The target is an mRNA interferase from unclassified Mycoplasmatales, possibly just one domain of it: MTEKLIRRGEVFWVDLPDSKGRELKEIHPCLVISNDRQNLFSPLITVMPITSLKAGDKIFPFQIFIQLKKESVILVDQIQTIDREKFLDRIAKVSEEIMEKVEKSLHITLSLKN

The starting binder is a nanobody, numbered sequentially along the chain: QVKLEESGGGLVQAGGSLRLSCAASGRTFGNDNGGWFRQTPGKERELVAAILGITGSTHYADSVKGRFTISRDNAKSTVYLQMNSLKPEDTAVYYCAADSEEEDAVYWGPGTQVTVSS

A model of the two together, with the target as the first chain:
Amino acid sequence: MTEKLIRRGEVFWVDLPDSKGRELKEIHPCLVISNDRQNLFSPLITVMPITSLKAGDKIFPFQIFIQLKKESVILVDQIQTIDREKFLDRIAKVSEEIMEKVEKSLHITLSLKN
Amino acid sequence: QVKLEESGGGLVQAGGSLRLSCAASGRTFGNDNGGWFRQTPGKERELVAAILGITGSTHYADSVKGRFTISRDNAKSTVYLQMNSLKPEDTAVYYCAADSEEEDAVYWGPGTQVTVSS
């Protein structure tokens, strides 16, 4: 349960800290984007949060659509580094196509050279 | 080429201690990350303890914190896991792993059985 392996491209429930540090913790689905060598040994894992789409929502160019239980988007611009002990159950593994879109969006968001 | 070999496993009574060793051949552990993982039948392999590269920083699974200690001896190219206050739930095959930055690869040992009787 708490000591499972964490792999790039997997979606987990993650106990994310409140950005203000005062509120009750919120459990969110998150996509793992750190490489698997880091994921094996590091206490810290890099993720992107996933949020549900509401009726009428527009997907911004840097957001990536994903179908979980609900229609959702990966928030590529909200990269976080989270202690591996905050990871709960694995929900899904995204397709290679989705990971390619995430990687492309990262290049744009972070102004990376090819 | 890098080979890892675990030793020190066996049968022990609850409350007892064991010390696992992981010897590397073909290179030193030096600045490479090292770790101990364990697996029970029907479950995924899980991280137990890691010792990070150059810094030597350590971290542990919550289930073993305070009872297990990872260490390394670079002169012997060896990583250790001291396991104290063993419990039946610690029963598993224990695997050593090393992350070789130079070869851009993770190496695994064949595993050693640890069995804790009540």

All structures and binding effects here are predictions, not measurements, and they could be mistaken.

## Variant 1: N33G and L52T

The binder's Asn33 in CDR1 and Leu52 in CDR2 both rest against the target's Phe41. In the N33G/L52T variant, the predicted bond with the target is stronger than in the starting design, so this becomes the baseline.

Gly33 only grazes Phe41, and Thr52 lightly meets the target's Phe41, Ser42 and Pro43. The binder's Val106 gains contact with Phe41, and its Asp62 no longer sits near the target's like-charged Glu85. Smaller side chains may let the ring settle better, though neither mutation is tested alone.

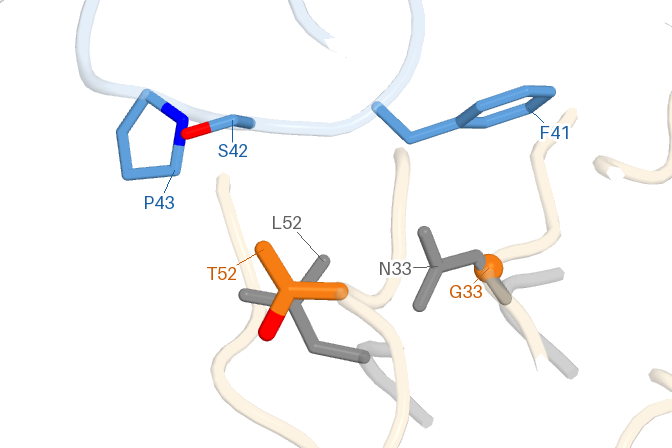
L52T and N33G beside the target's Phe41, Ser42 and Pro43, with old side chains in gray, new ones in orange and target residues in blue. These views use one predicted model apiece and draw its polar contacts as dashes; a bond that most other predictions lack is treated as absent in the text.

## Variant 2: S100D and V106T

In CDR3, Ser100 brushes the target's Arg37, while Val106 lies against its Arg37, Leu40 and Phe41. With S100D and V106T, the binder is predicted to rank far below the baseline.

The variant has no reliable docked position. Threonine is about the size of valine but puts a hydroxyl against a largely greasy patch, a plausible cost, although Asp100 could also be responsible.

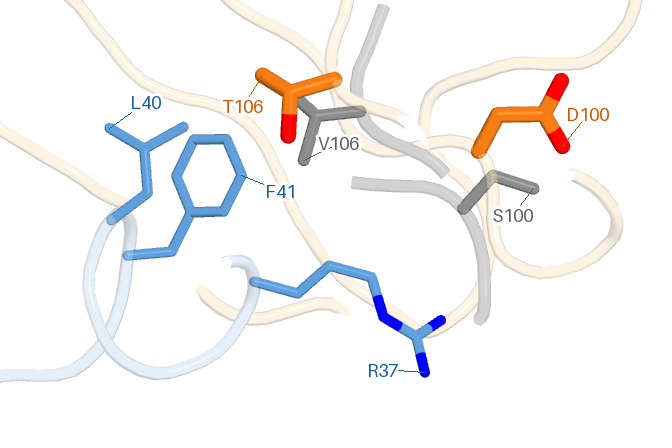
V106T and S100D with the target's Arg37, Leu40 and Phe41.

## Variant 3: I54S and D104T

Ile54 in CDR2 has no steady contact with the target, and Asp104 in CDR3 forms a salt bridge with the target's Arg37. I54S and D104T together yield a binder predicted to be tighter, and both are carried forward.

Ser54 also makes no lasting contact, and Thr104 only skims Arg37. That salt bridge is evidently dispensable, perhaps because the binder's Asp99 already pairs with the arginine. The contacts don't explain the gain itself.

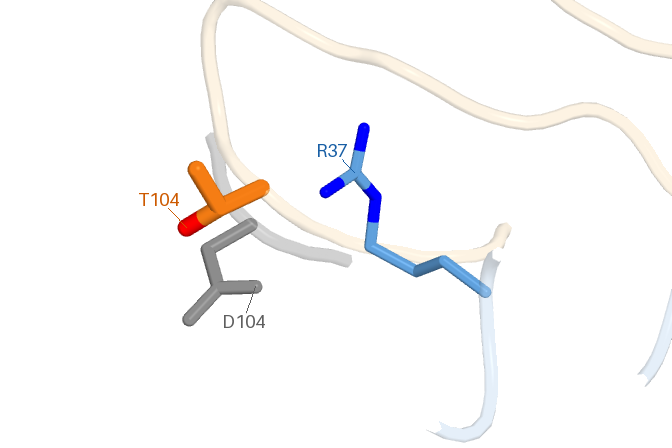
D104T next to the target's Arg37.

## Variant 4: H59V and T104I

His59 in CDR2 spans the target's Phe41, Ser42, Pro43 and Arg84, whereas the binder's Thr104 just reaches Arg37. H59V with T104I is predicted to impair binding severely.

Val59 keeps Pro43 and Arg84 but loses Phe41 and Ser42, and Ile104 stays marginal. A new hydrogen bond from the binder's Asp62 to the backbone of the target's Met1 does not compensate. The likeliest reading is that valine cannot cover the surface the histidine ring does.

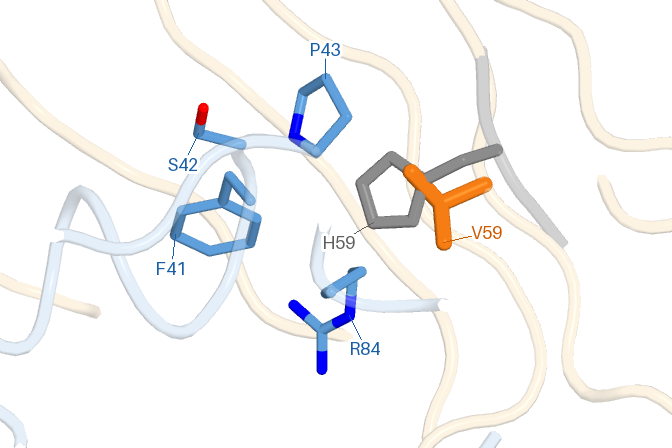
H59V with the target's Phe41, Ser42, Pro43 and Arg84.

## Variant 5: G34V and A105E

Gly34 in CDR1 lies at the fringe of the target's Phe41, and Ala105 in CDR3 at the fringe of its Arg37. In the G34V/A105E variant, the modelled bond with the target is much weaker than in the baseline.

No convincing complex emerges. A glutamate near an arginine looks attractive, but proximity does not guarantee a salt bridge, and a branched valine may distort the backbone where glycine fits.

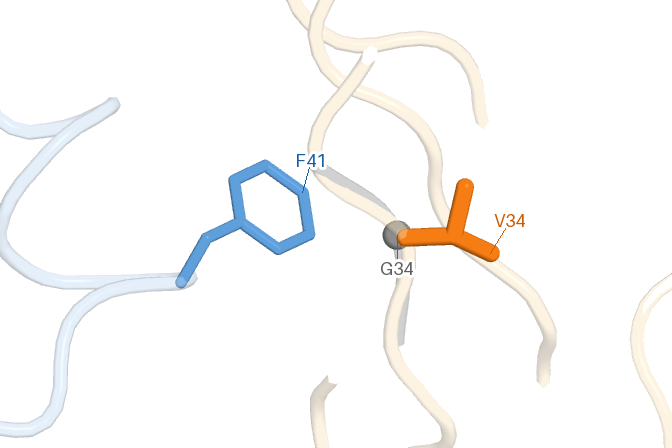
G34V near the target's Phe41.

## Variant 6: G35K and A98S

The binder's Gly35 and Ala98 each make only glancing contact with the target's Phe41. With G35K and A98S, the design is expected to rank well beneath the baseline as a binder.

Its placement on the target becomes uncertain. Serine is a modest change, so suspicion falls more on lysine, which brings length and charge close to a hydrophobic ring.

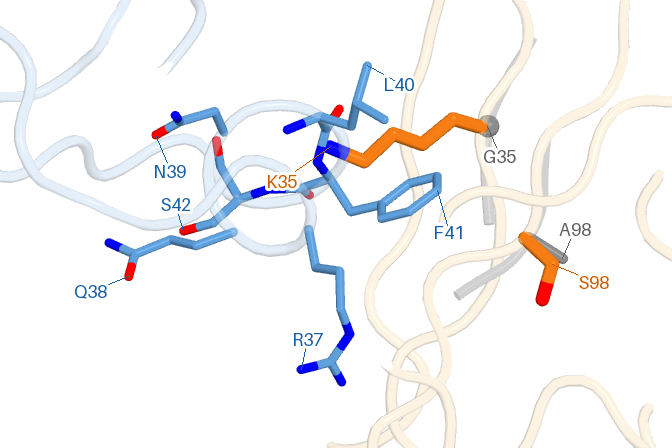
G35K and A98S laid onto the earlier design's pose, with target residues Arg37 through Ser42.

## Variant 7: G33F and T104Q

The binder's Gly33 grazes the target's Phe41, and Thr104 skims its Arg37. G33F and T104Q, applied to the baseline, are predicted to yield a far looser binder.

Phe33 now presses against Phe41, Gln104 leans on Arg37, and the binder's His59 gains a hydrogen bond to the Phe41 backbone. These added contacts don't account for the loss. One possibility is that the extra ring keeps Phe41 from seating well.

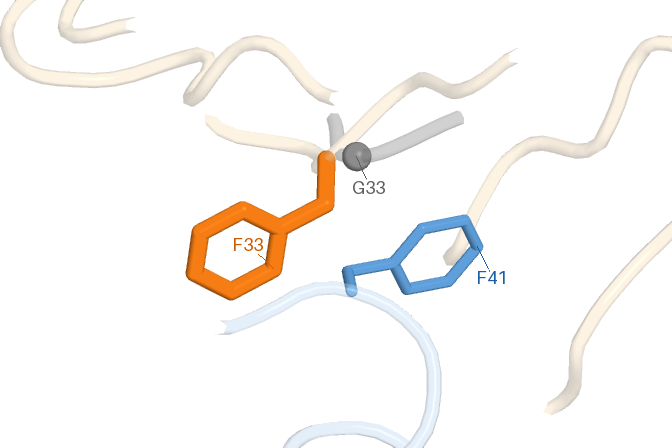
G33F beside the target's Phe41.

## Variant 8: G35L and A105P

The binder's Gly35 has a faint contact with the target's Phe41, as Ala105 does with its Arg37. G35L with A105P is expected to do heavy damage to binding.

The model cannot place this variant with confidence. Leucine suits an aromatic neighbor chemically, so its size is the more likely problem, and proline may separately bend CDR3 out of shape.

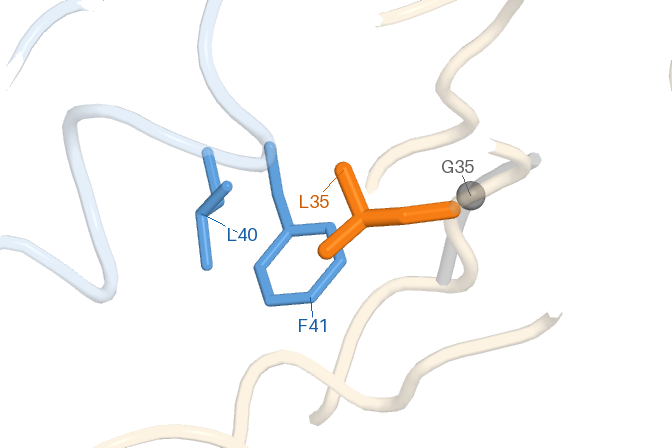
G35L laid onto the earlier design's pose, near the target's Leu40 and Phe41.

## Variant 9: G34M and T52L

The binder's Gly34 borders the target's Phe41, and Thr52 now sits against its Ser42 and Pro43. In the G34M/T52L variant, the bond with the target is expected to be far weaker than in the baseline.

No dependable binding mode is found. The starting design docks with Leu52, which points toward crowding by Met34, although restoring leucine could contribute.

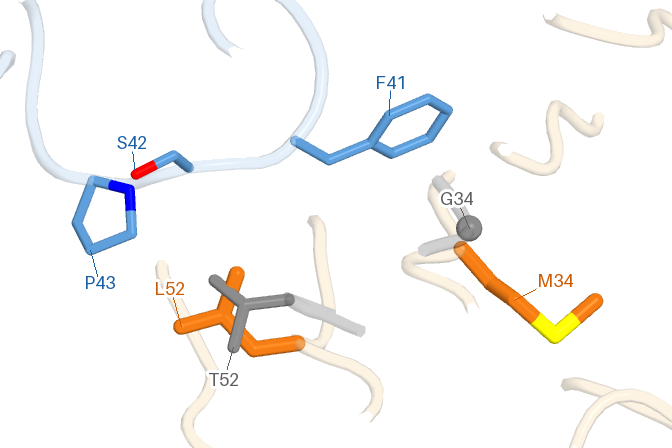
T52L and G34M with the target's Phe41, Ser42 and Pro43.

## Variant 10: G33T and T104R

The binder's Gly33 and Thr104 have slight contact with the target's Phe41 and Arg37, respectively. With G33T and T104R, the binder is predicted to fall a long way below the baseline.

There is no trustworthy complex to inspect. Arg104 would put a positive charge near the target's own arginine, and Thr33 would refill space beside Phe41. Either could hurt.

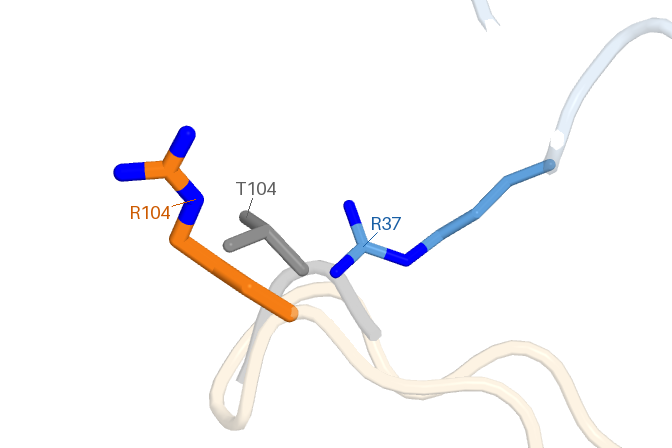
T104R near the target's Arg37.

## Variant 11: G34R and G35P

These adjacent CDR1 glycines both lightly touch the target's Phe41. G34R and G35P yield what is predicted to be a much looser binder.

The docking is again unresolved. Arginine needs considerable room, and proline restricts the backbone and removes an amide hydrogen, so the pair may disturb the nanobody's own structure as well as the interface.

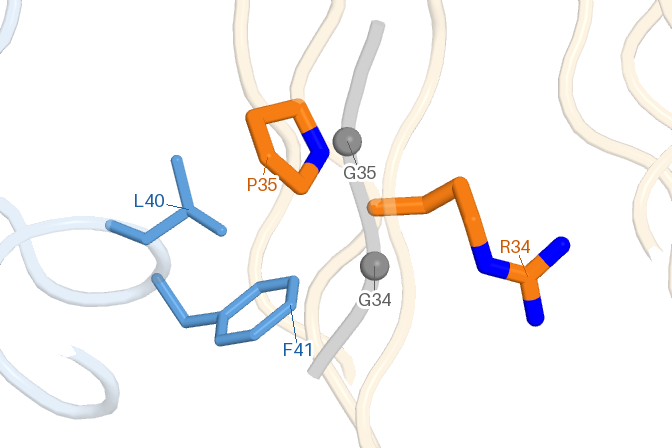
G35P and G34R with the target's Leu40 and Phe41.

## Variant 12: T52Q and E101P

The binder's Thr52 rests on the target's Ser42 and Pro43, and Glu101 in CDR3 only brushes its Arg37. T52Q with E101P is predicted to improve binding, and the pair enters the baseline.

Gln52 keeps those contacts and adds a hydrogen bond to Ser42 and a backbone-to-backbone hydrogen bond with the target's Phe41. Its longer polar side chain seems well suited to this loop. Pro101 remains peripheral and might stiffen CDR3, so the credit cannot be assigned to one mutation.

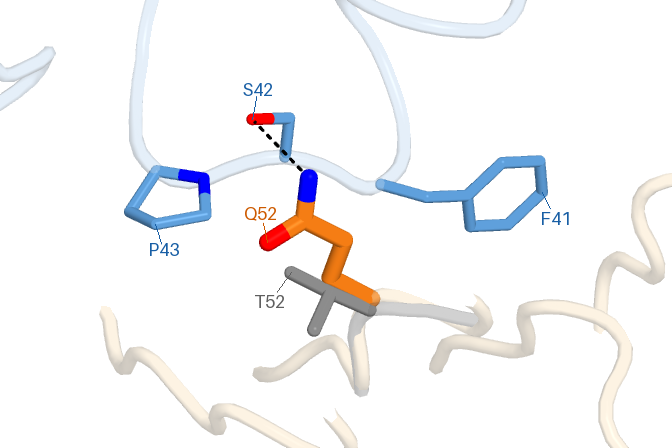
T52Q with the target's Phe41, Ser42 and Pro43.

## Variant 13: D32N and E103D

Neither Asp32 in CDR1 nor Glu103 in CDR3 touches the target consistently. In the D32N/E103D variant, the computed bond with the target is weaker than in the baseline.

Asn32 stays out of contact. Asp103 gains a hydrogen bond involving backbone with the target's Arg37, while the binder's framework Leu47 loses its contact with the target's Arg84. These conservative changes may shift the binder, trading a contact on one side for another across the interface.

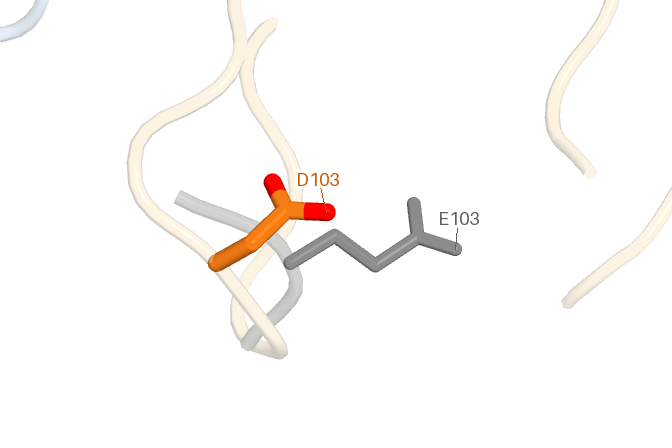
E103D, with no target residue close enough to be drawn.

## Variant 14: G34Y and D99N

The binder's Gly34 is at the edge of the target's Phe41. Asp99 in CDR3 lies against both Phe41 and Arg37 and forms a salt bridge with the latter. With G34Y and D99N, the binder is expected to rank far beneath the baseline.

No credible docked arrangement remains. Asparagine keeps the shape of aspartate but loses the charge, while tyrosine adds a large ring in place of glycine. The salt bridge may matter, but this pairing cannot establish that.

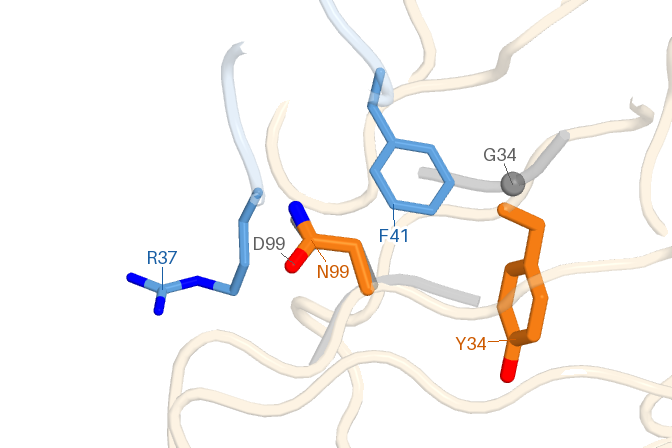
D99N and G34Y with the target's Arg37 and Phe41.

## Variant 15: G35Y and A98P

The binder's Gly35 and Ala98 both skirt the target's Phe41. Applied together, G35Y and A98P are expected to yield a drastically looser binder.

The model settles on no clear orientation. Tyrosine may occupy the space Phe41 needs, and proline may deform the base of CDR3 right beside the binder's Asp99.

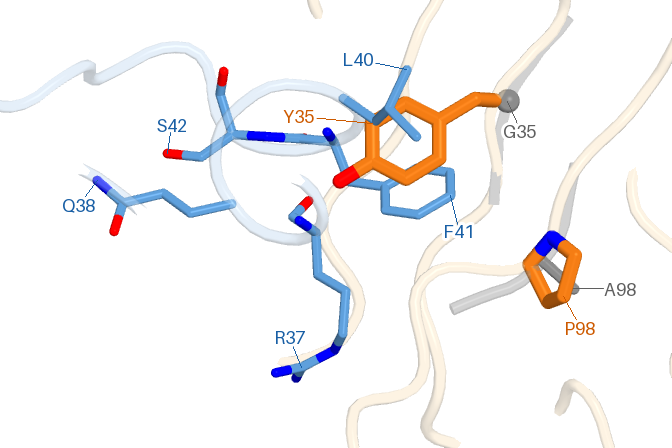
G35Y and A98P laid onto the earlier design's pose, with the target's Arg37, Gln38, Leu40, Phe41 and Ser42.

## Variant 16: P101T and T104Q

The binder's Pro101 and Thr104 each have only marginal contact with the target's Arg37. P101T with T104Q makes no real difference to predicted binding, and the baseline is kept.

Both new residues are just as peripheral. Unless their effects cancel, this suggests that Gln52 matters more than Pro101 in variant 12, and that Phe33 is the main liability in variant 7, which also carries Gln104.

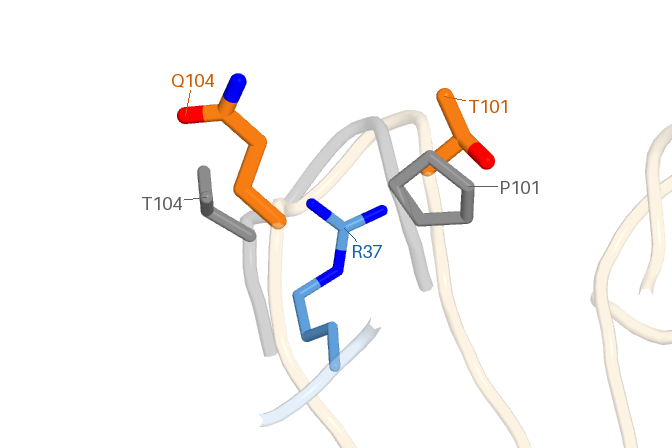
P101T and T104Q near the target's Arg37.

## Variant 17: G35S and A97I

The binder's Gly35 brushes the target's Phe41, and Ala97 in CDR3 sits directly against it. In the G35S/A97I variant, the predicted bond with the target is far weaker than in the baseline.

The complex can no longer be modelled reliably. Both mutations add volume around the same ring, so overfilling is a reasonable inference. Isoleucine's bulk leaves it open whether serine alone would fit.

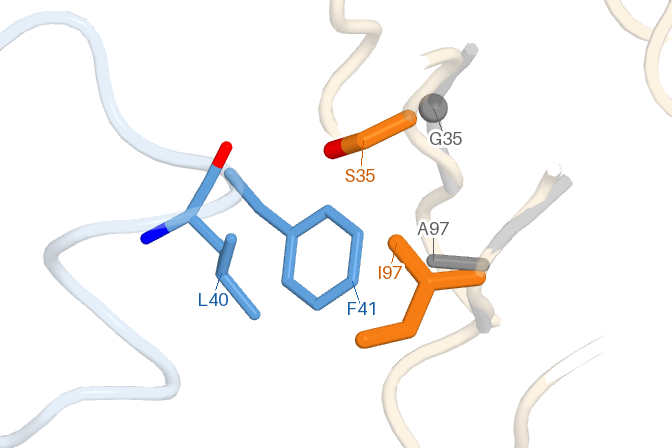
A97I and G35S laid onto the earlier design's pose, with the target's Leu40 and Phe41.

## Variant 18: G34N and P101D

The binder's Gly34 grazes the target's Phe41, and Pro101 grazes its Arg37. With G34N and P101D, the binder is predicted to rank below the baseline.

Both contacts stay faint, and Asp101 forms no salt bridge. Position 34 can therefore hold a side chain without abolishing docking, though perhaps at some cost. The contacts offer no clear cause for the decline.

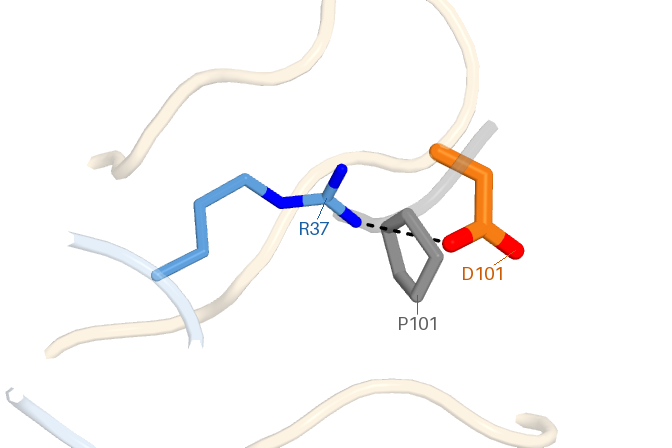
P101D near the target's Arg37.

## Variant 19: G35M and A50Y

The binder's Gly35 lightly meets the target's Phe41, and Ala50 in CDR2 lies against it. G35M and A50Y yield a binder predicted to be far looser than the baseline.

The variant finds no well-defined position on the target. Both side chains could pair well with phenylalanine given space, but here they probably fill the hollow that receives it.

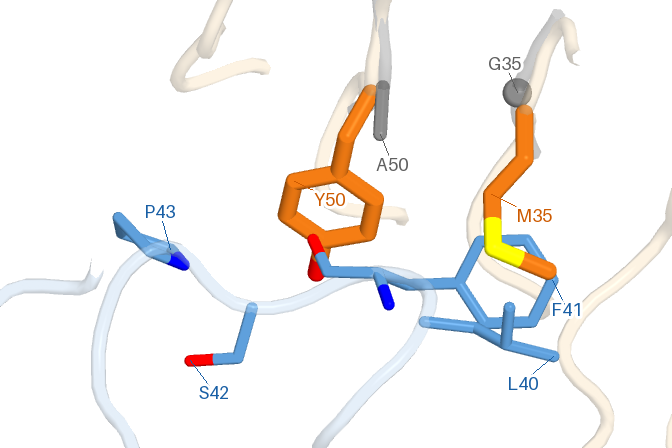
A50Y and G35M laid onto the earlier design's pose, with the target's Leu40, Phe41, Ser42 and Pro43.

## What the predictions favor

The best design is variant 12, which differs from the start by N33G, L52Q, I54S, E101P and D104T. It is predicted to bind far better than the start, with moderate confidence in the modelled interface.

Final sequence: QVKLEESGGGLVQAGGSLRLSCAASGRTFGNDGGGWFRQTPGKERELVAAIQGSTGSTHYADSVKGRFTISRDNAKSTVYLQMNSLKPEDTAVYYCAADSPEETAVYWGPGTQVTVSS

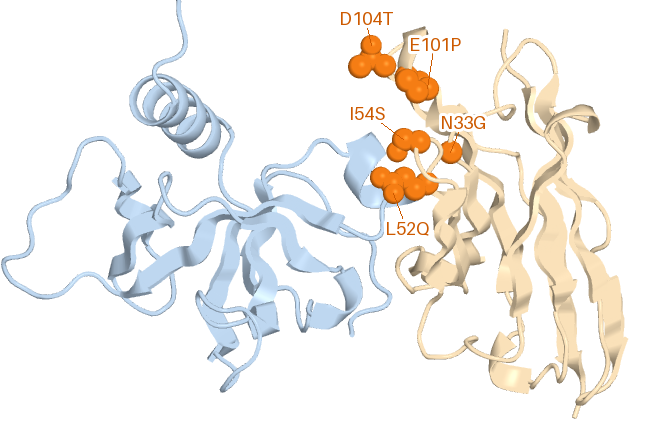
The final complex, with the target in pale blue, the binder in pale orange and side chains that differ from the start as orange spheres.

Above all, the predictions favor leaving room for the target's Phe41. On the binder, that means glycine at 33, 34 and 35 and alanine at 50 and 97. Hydrophobic Phe37, Val106 and Trp108 cover the neighboring Leu40 of the target. Along the target's Ser42 and Pro43, the favored binder residues are hydrogen-bonding Gln52 and the broad ring of His59.

The best design also keeps salt bridges from its Asp99, Glu44 and Lys65 to the target's Arg37, Arg90 and Glu85, respectively, and a hydrogen bond from its Ser63 to the target's Glu3. None of these is tested in isolation. Binder positions 101 and 104 appear to accept neutral polar residues.

The main thing to avoid is extra bulk around Phe41, even hydrophobic bulk. Variants that put proline at 35, 98 or 105, make 106 polar, neutralize Asp99 or add charge near the target's Arg37 also fare poorly in the predictions. Because all mutations come in pairs, these preferences are inferences from the overall pattern.